# Redesigning a nanobody against succinate dehydrogenase

The target is succinate dehydrogenase from Rhodobacterales, possibly just one domain of it.

Target sequence: MRLAVVLLAITSLLGCTTAQKDEFARNAAKSATSKVLVERYPGLPLEPAVNCVIDNANSTQILALATDSVTGPTESTVQIVSGILQKPETVQCLGVAAGQLLLGSRI

Starting nanobody, numbered sequentially rather than by an antibody scheme: EVQLVESGGGLVQPGGSLRLSCAASGFSISVLHVGWFRQAPGQEREFVALITRSGSSTDYEDSAKGRFTISRDNAKNTVYLQMNSLKPEDTGVYFCAAGLSLDIRNGGGAYWGQGTQVTVSS

Predicted starting complex, target first:
């Protein structure tokens, strides 16, 4: 009984859902992304632009960006963000967000 | 998807004027730098003019300076090229190009329209 309870407790601590891990990684990745956008893509609406990059990143890219948020942006960080920005989906996301801001921000 | 459509081309006599339009659909062009390029048959596309996303800066190839004006109207989701004092050497297909980076100046990372024909002949 006690061993089964201990095993259950250990599995509960190790059993964070994929959605929970994705949320933590996405939030951590926003800091690195924001710094790249301010430095390399000035004039974009920053908060929507960060969200568009993160929403169009795969899980590997999110993890890499989250790791870079601890150390600060590097050229690798810039390459990841720039690659995501070249995706048609990301550009479309940015254009929609910017259009909504111009029309009075009824988001 | 990002779609750009050029219009306003045509046949014009030397010294005449045309206004080209580059209209975006499905998104706001306000996030993109926009440029115009021209291509004569059998030639590579050549840079003509560029406007930054904010509209604060423009750049022109040497022969266009003083004759052409690039502008943007975010309310109409459109970028214009006003071409005055047209010369036969201005003849070609004019393309708009848009992108997030100024690399579009060299064609890098750009979304392209289909082109509009401009013919300047006597």
């Amino acid at each position: 009984m006690r061993l089964a309870v201990v095993l259950l407790a250990i599995t509960s601590l190790l059993g964070c859902t994929t959605a929970q891990k994705d949320e933590f990684a996405r939030n951590a990745a926003k800091s690195a992304t924001s710094k790249v956008l301010v430095e390399r893509y000035p004039g974009l609406p920053l908060e929507p632009a960060v969200n568009c990059v993160i929403d169009n990143a795969n899980s590997t890219q999110i993890l890499a960006l989250a790791t870079d948020s601890v150390t600060g942006p590097t050229e690798s960080t810039v390459q990841i963000v720039s690659g995501i920005l070249q995706k048609p989906e990301t550009v479309q996301c940015l254009g929609v967000a910017a259009g909504q801001l111009l029309l009075g921000s009824r988001i | 998807e990002v779609q750009l459509v050029e219009s306003g081309g045509g046949l014009v006599q030397p010294g005449g004027s045309l206004r080209l339009s580059c209209a975006a659909s499905g998104f706001s062009i306000s996030v993109l730098h926009v440029g115009w390029f021209r291509q004569a048959p059998g030639q590579e596309r050549e840079f003509v003019a560029l406007i930054t996303r904010s509209g604060s800066s423009t750049d022109y190839e040497d022969s266009a300076k003083g004759r052409f004006t690039i502008s943007r109207d975010n309310a109409k989701n459109t970028v214009y090229l006003q071409m005055n004092s047209l010369k036969p050497e201005d003849t070609g297909v004019y393309f708009c190009a848009a992108g997030l980076s100024l690399d579009i100046r060299n064609g890098g990372g750009a979304y392209w329209g289909q082109g509009t024909q401009v013919t300047v002949s006597s």

All structures and outcomes here are model predictions, untested by experiment.

## Round 1: G26T, S28Y, V31W

With G26T, S28Y and V31W, predicted association with the target deteriorates. In the starting binder's CDR1, Gly26 grazes the target, Ser28 makes a backbone hydrogen bond with target Gly95, and Val31 rests on target Leu44 and Leu94. The variant cannot be placed reliably; two new rings may crowd this close approach.

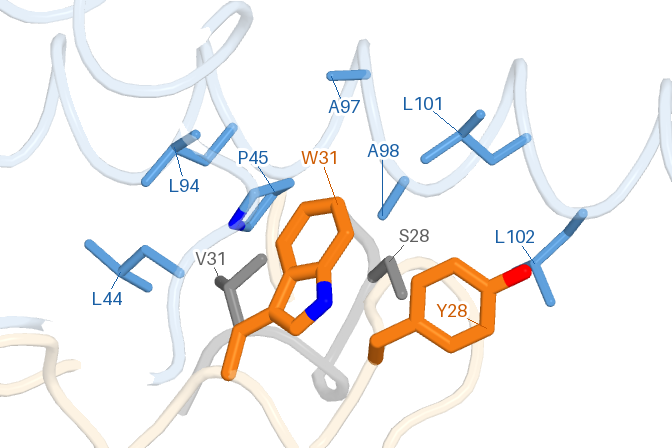
V31W and S28Y near target Leu44, Leu94 and Ala98, with old side chains gray, new ones orange and target residues blue. Throughout, dashed lines are the polar contacts of just the one model drawn; the discussion ignores those that don't recur across predictions.

## Round 2: F27W, L100Q

According to the model, F27W with L100Q decreases binding. Binder Phe27 lies against target Gly95, while Leu100 in CDR3 sits among target Tyr41, Leu85 and Leu94. A polar amide probably suits that greasy patch poorly, though the variant's pose is uncertain.

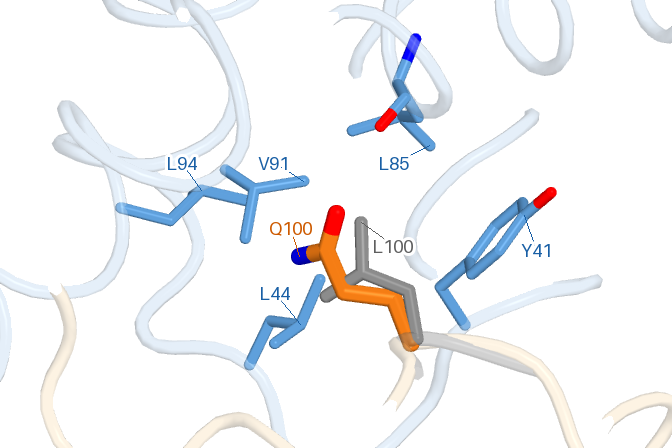
L100Q overlaid on the earlier pose, beside target Tyr41, Leu85 and Leu94.

## Round 3: G26N, F27Y, Y111N

Evaluated together, G26N, F27Y and Y111N hurt predicted binding. The binder gains polar groups in CDR1 and gives up the Tyr111 ring that covers target Val91. Losing that cover could be costly, but no dependable pose shows it.

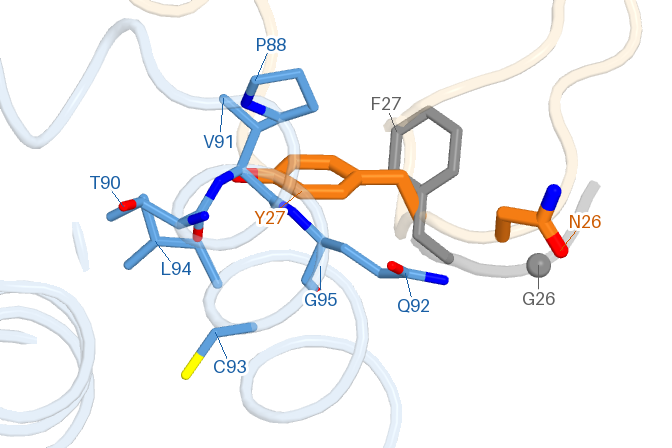
F27Y and G26N overlaid on the earlier pose, near target Gln92 and Gly95.

## Round 4: S30K, V31I, Y111F

With S30K, V31I and Y111F, modelled association weakens. Binder Ser30 only brushes target Ala98 and Leu102, and the other two substitutions conservatively alter existing hydrophobic contacts. The new arrangement is unresolved, and the old contacts do not explain the loss.

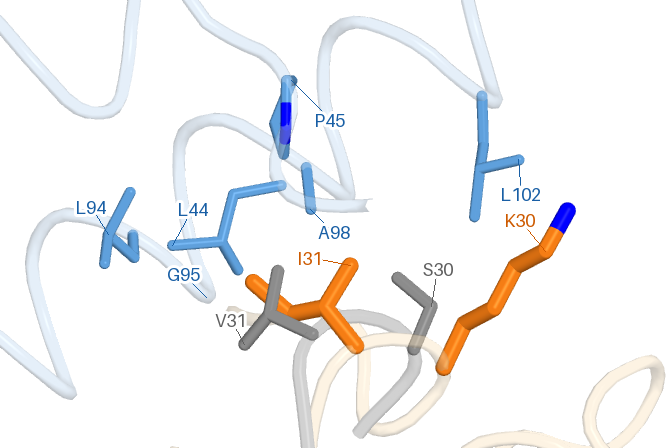
V31I and S30K near target Leu44, Leu94 and Leu102.

## Round 5: R53F, Y111V

The model has R53F and Y111V reducing binding. Arg53 in CDR2 hydrogen-bonds to the backbone of target Pro42, which a phenylalanine side chain cannot do, and valine has less reach toward target Val91 than tyrosine. Either might matter; the variant finds no convincing position.

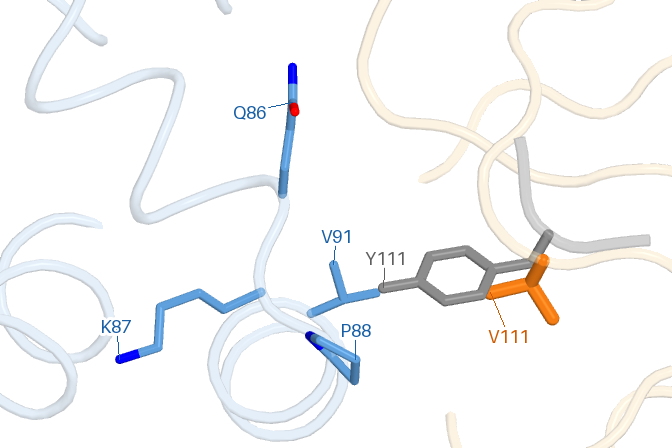
Y111V overlaid on the earlier pose, near target Pro88 and Val91.

## Round 6: S28H, S30W

S28H and S30W, assessed as a pair, harm computed binding. Both binder serines lie by the target helix around Ala98. Rings may be too bulky there, although their placement is too uncertain to say. The starting design remains the current lead.

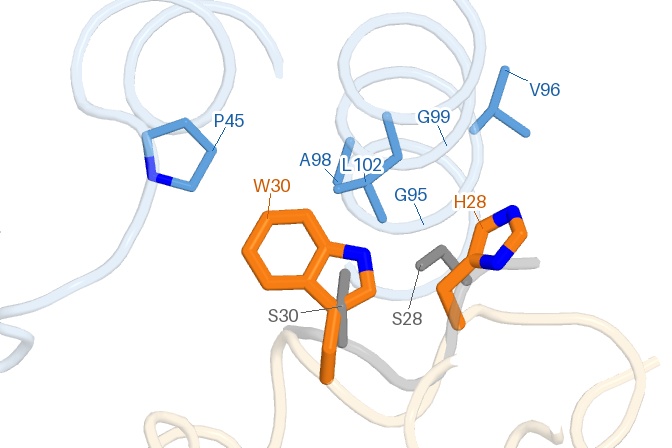
S28H and S30W near target Gly95, Ala98 and Leu102.

## Round 7: G26R, G109Y

With G26R and G109Y, predicted association improves. Binder Arg26 makes a backbone hydrogen bond to target Gln92, and Tyr109 in CDR3 leans on target Gln86, where glycine had no steady contact. A ring offers a broad face for glutamine to lie against, but the credit cannot be divided. Both substitutions enter the current lead.

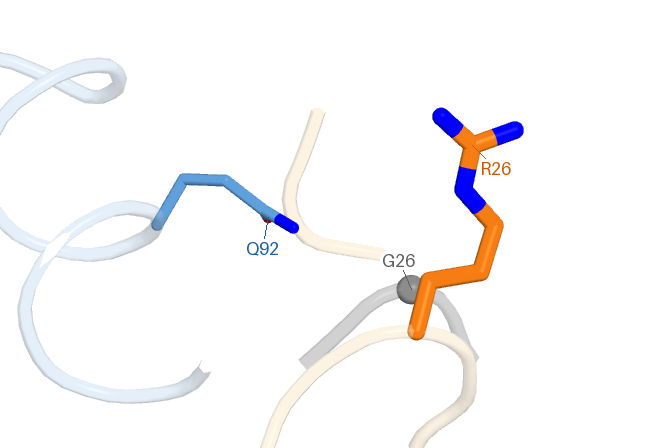
G26R beside target Gln92.

## Round 8: V31F, S101L

According to the model, V31F with S101L sharply decreases binding. Binder Phe31 trades target Leu94 for Pro45 and Ala98. Binder Leu101 reaches target Tyr41, Ser82, Leu85 and Gln86, where serine only skimmed Tyr41.

Binder Leu32 and Ala110 also pick up target Val91. However, binder Arg53 loses target Pro42 and Gly43, and binder Tyr109 leaves target Gln86. Those losses may outweigh the new packing, and the pair is dropped.

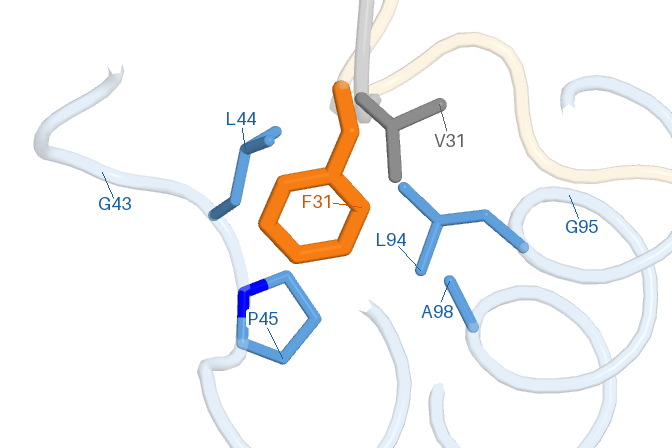
V31F near target Leu44, Pro45 and Ala98.

## Round 9: L100H, Y109F

Evaluated together, L100H and Y109F badly hurt predicted binding. Binder position 109, against target Gln86, loses only a hydroxyl, whereas histidine brings polarity into the hydrophobic site of binder Leu100. That makes histidine the likelier cause, though no trustworthy pose emerges.

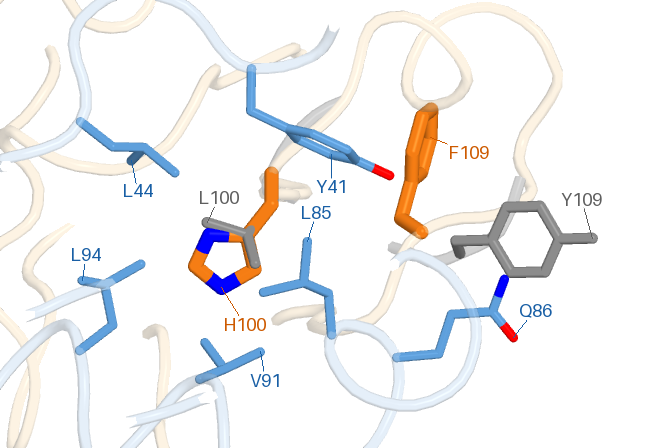
L100H and Y109F overlaid on the earlier pose, near target Leu85, Gln86 and Leu94.

## Round 10: F27Q, L100W

With F27Q and L100W, modelled association deteriorates severely. The binder loses the Phe27 ring against target Gln92 and Gly95, and tryptophan may overfill the space among target Tyr41, Leu85, Val91 and Leu94. The model cannot settle on a complex.

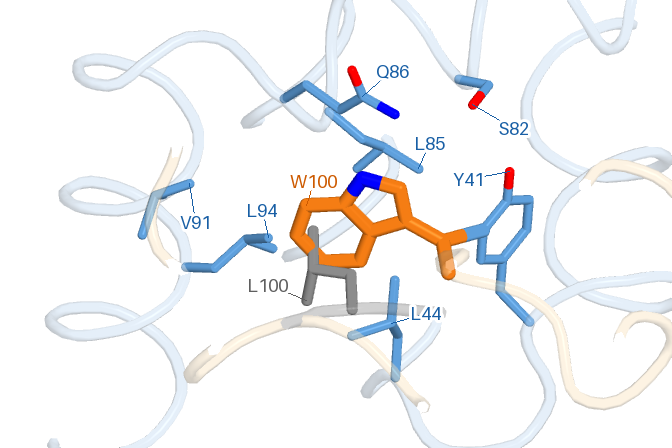
L100W among target Tyr41, Leu85, Val91 and Leu94.

## Round 11: R26G, G108E, Y109G

In the model, R26G, G108E and Y109G decrease binding. Binder Gly26 still makes the backbone hydrogen bond to target Gln92, so that bond does not need arginine. Binder Glu108 finds no steady partner, and Gly109 gives up target Gln86. This suggests the tyrosine contributes, without isolating it.

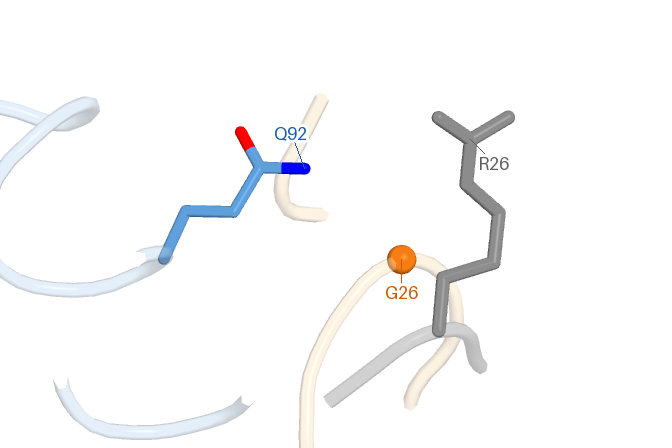
R26G beside target Gln92.

## Round 12: R26S, R53V, Y109T

Taken together, R26S, R53V and Y109T do heavy damage to predicted binding. Valine cannot reproduce the binder's Arg53 hydrogen bond to target Pro42, and threonine offers target Gln86 less surface than tyrosine. Trimming all three loops may remove too much support, but the resulting geometry is unclear.

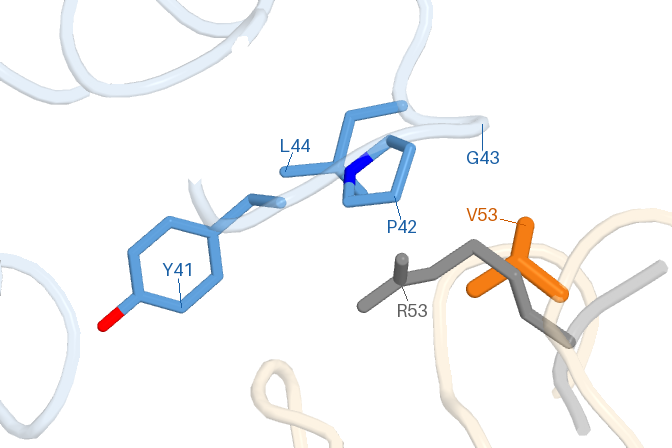
R53V near target Pro42, Gly43 and Leu44.

## Round 13: S30R, V31F, S101L

With S30R, V31F and S101L, predicted association strengthens. Binder Arg30 lies against target Leu102, which serine scarcely reached. Binder Phe31 meets target Pro45 and Ala98, and binder Leu101 again spans target Tyr41, Ser82, Leu85 and Gln86. Binder Val2, Phe27 and Leu32 gain target Gln92, Val96 and Val91, respectively.

Only S30R separates this variant from round 8, so it accounts for the reversal in this background. The binder's Arg53 hydrogen bond is again lost, but Tyr109 keeps its contact. Arginine's long aliphatic stem may steady CDR1 on the helix. All three substitutions join the current lead.

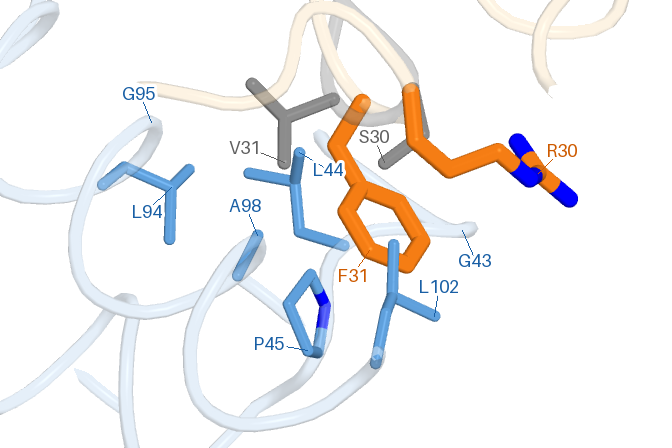
V31F and S30R near target Pro45, Ala98 and Leu102.

## Round 14: L32F, L100I

According to the model, L32F with L100I greatly decreases binding. Both binder leucines touch target Val91, and Leu100 also meets target Leu85, Thr90 and Leu94. The replacements stay hydrophobic yet yield no reliable pose, which suggests that shape matters here too.

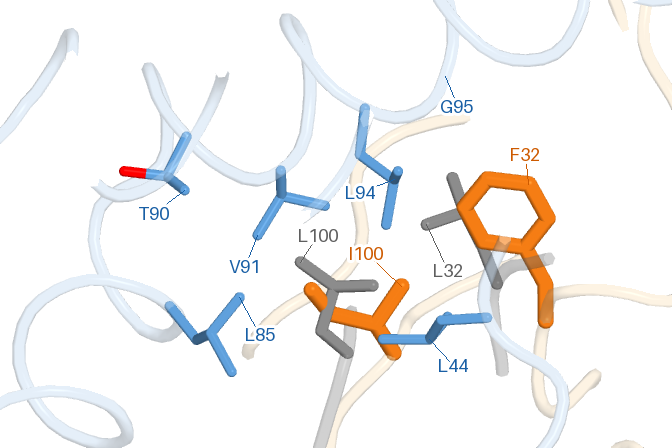
L100I and L32F near target Leu85, Val91 and Leu94.

## Round 15: D103Y, A110W

D103Y and A110W, evaluated jointly, strongly impair computed binding. Binder Asp103 hydrogen-bonds to target Gln86 in the current lead, while binder Ala110 just reaches target Gln86 and Pro88. The variant's placement is doubtful; losing the carboxylate or crowding the helix could be responsible.

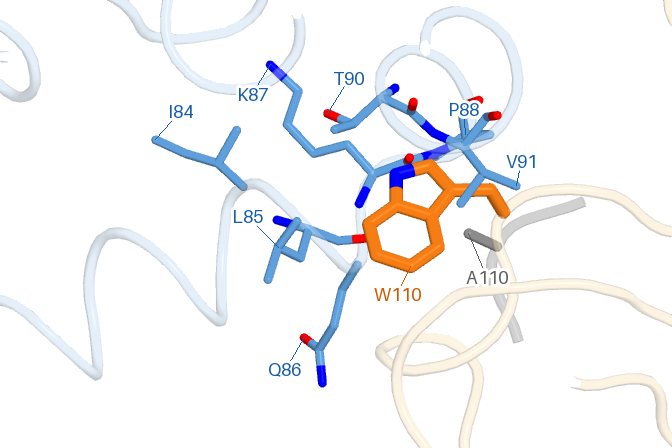
A110W overlaid on the earlier pose, near target Gln86 and Pro88.

## Round 16: F27M, R30N, L101F

With F27M, R30N and L101F, predicted association falls steeply. The substitutions alter the binder's packing on target Gly95 and Val96, on Leu102, and around Leu85. Asparagine may be too short and phenylalanine too broad, but there is no firm pose to judge by.

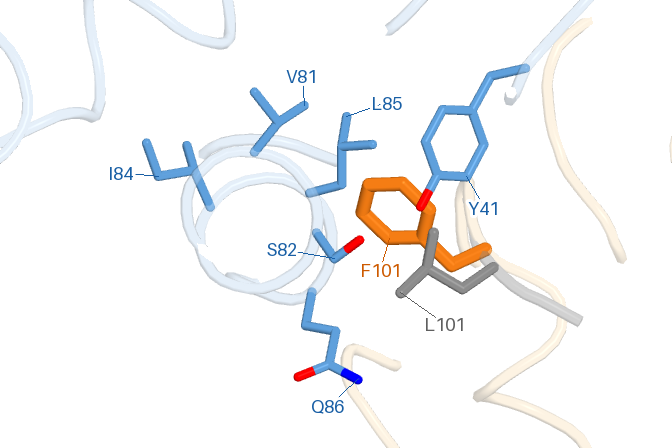
L101F overlaid on the earlier pose, near target Tyr41, Ser82 and Leu85.

## Round 17: V34M, N106Y

The model has V34M and N106Y increasing binding. Neither binder position, in CDR1 and CDR3 respectively, touches the target steadily before or after, so contacts do not explain the gain. An indirect effect on loop shape is possible. Both are carried into the current lead.

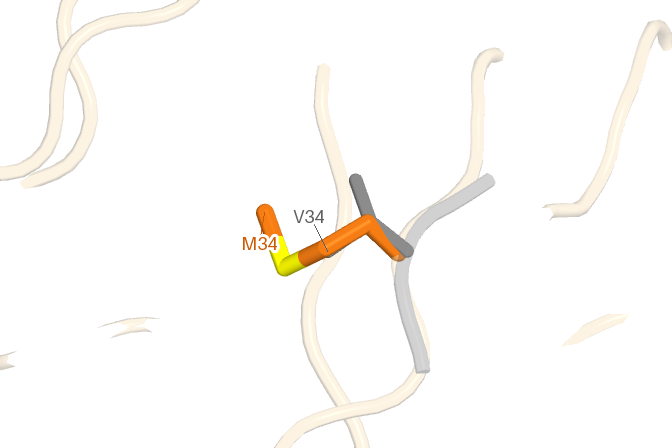
V34M, with no target residue close enough to be drawn.

## Round 18: F31M, L32D

Assessed together, F31M and L32D hurt predicted binding severely. Binder Phe31 covers target Leu44, Pro45 and Ala98, and binder Leu32 sits on target Val91. No credible pose results. Burying aspartate's charge against valine is probably costly, and losing the ring may add to that.

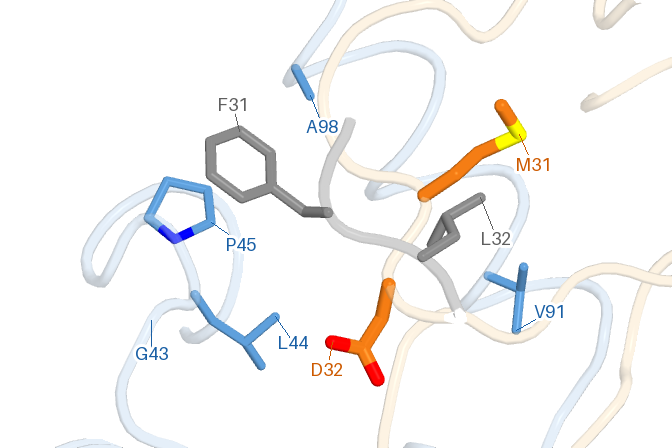
F31M and L32D overlaid on the earlier pose, near target Leu44, Pro45 and Val91.

## The final design

The best design comes from round 17 and is predicted to bind far better than the start, with a confidently modelled interface. It carries G26R, S30R, V31F, V34M, S101L, N106Y and G109Y.

Final sequence: EVQLVESGGGLVQPGGSLRLSCAASRFSIRFLHMGWFRQAPGQEREFVALITRSGSSTDYEDSAKGRFTISRDNAKNTVYLQMNSLKPEDTGVYFCAAGLLLDIRYGGYAYWGQGTQVTVSS

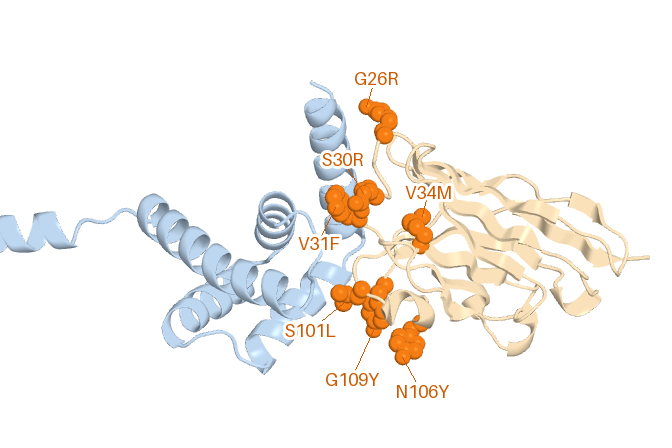
The final complex, with the target pale blue, the binder pale orange and side chains changed from the start as orange spheres.

## What this target wants

The predictions favor closely fitted hydrophobic packing along the target's helical surface from Ser82 to Leu102 and its Tyr41 to Pro45 loop. Binder leucines at 32, 100 and 101 cover the patch around target Leu85 and Val91. Binder Tyr109 and Tyr111 add rings against target Gln86 and Pro88, and binder Asp103 supplies a hydrogen bond to that glutamine.

In CDR1, they favor phenylalanines at 27 and 31, a small Ser28 whose backbone bonds to target Gly95, and a long Arg30 reaching target Leu102. The binder's Phe31 and Leu101 pair pays off only alongside Arg30, while its Arg53 hydrogen bond proves dispensable.

They disfavor polar or reshaped side chains at binder positions 32 and 100, rings at 28 and 110, and loss of the interface tyrosines. Because those substitutions all came with others, each warning is an inference.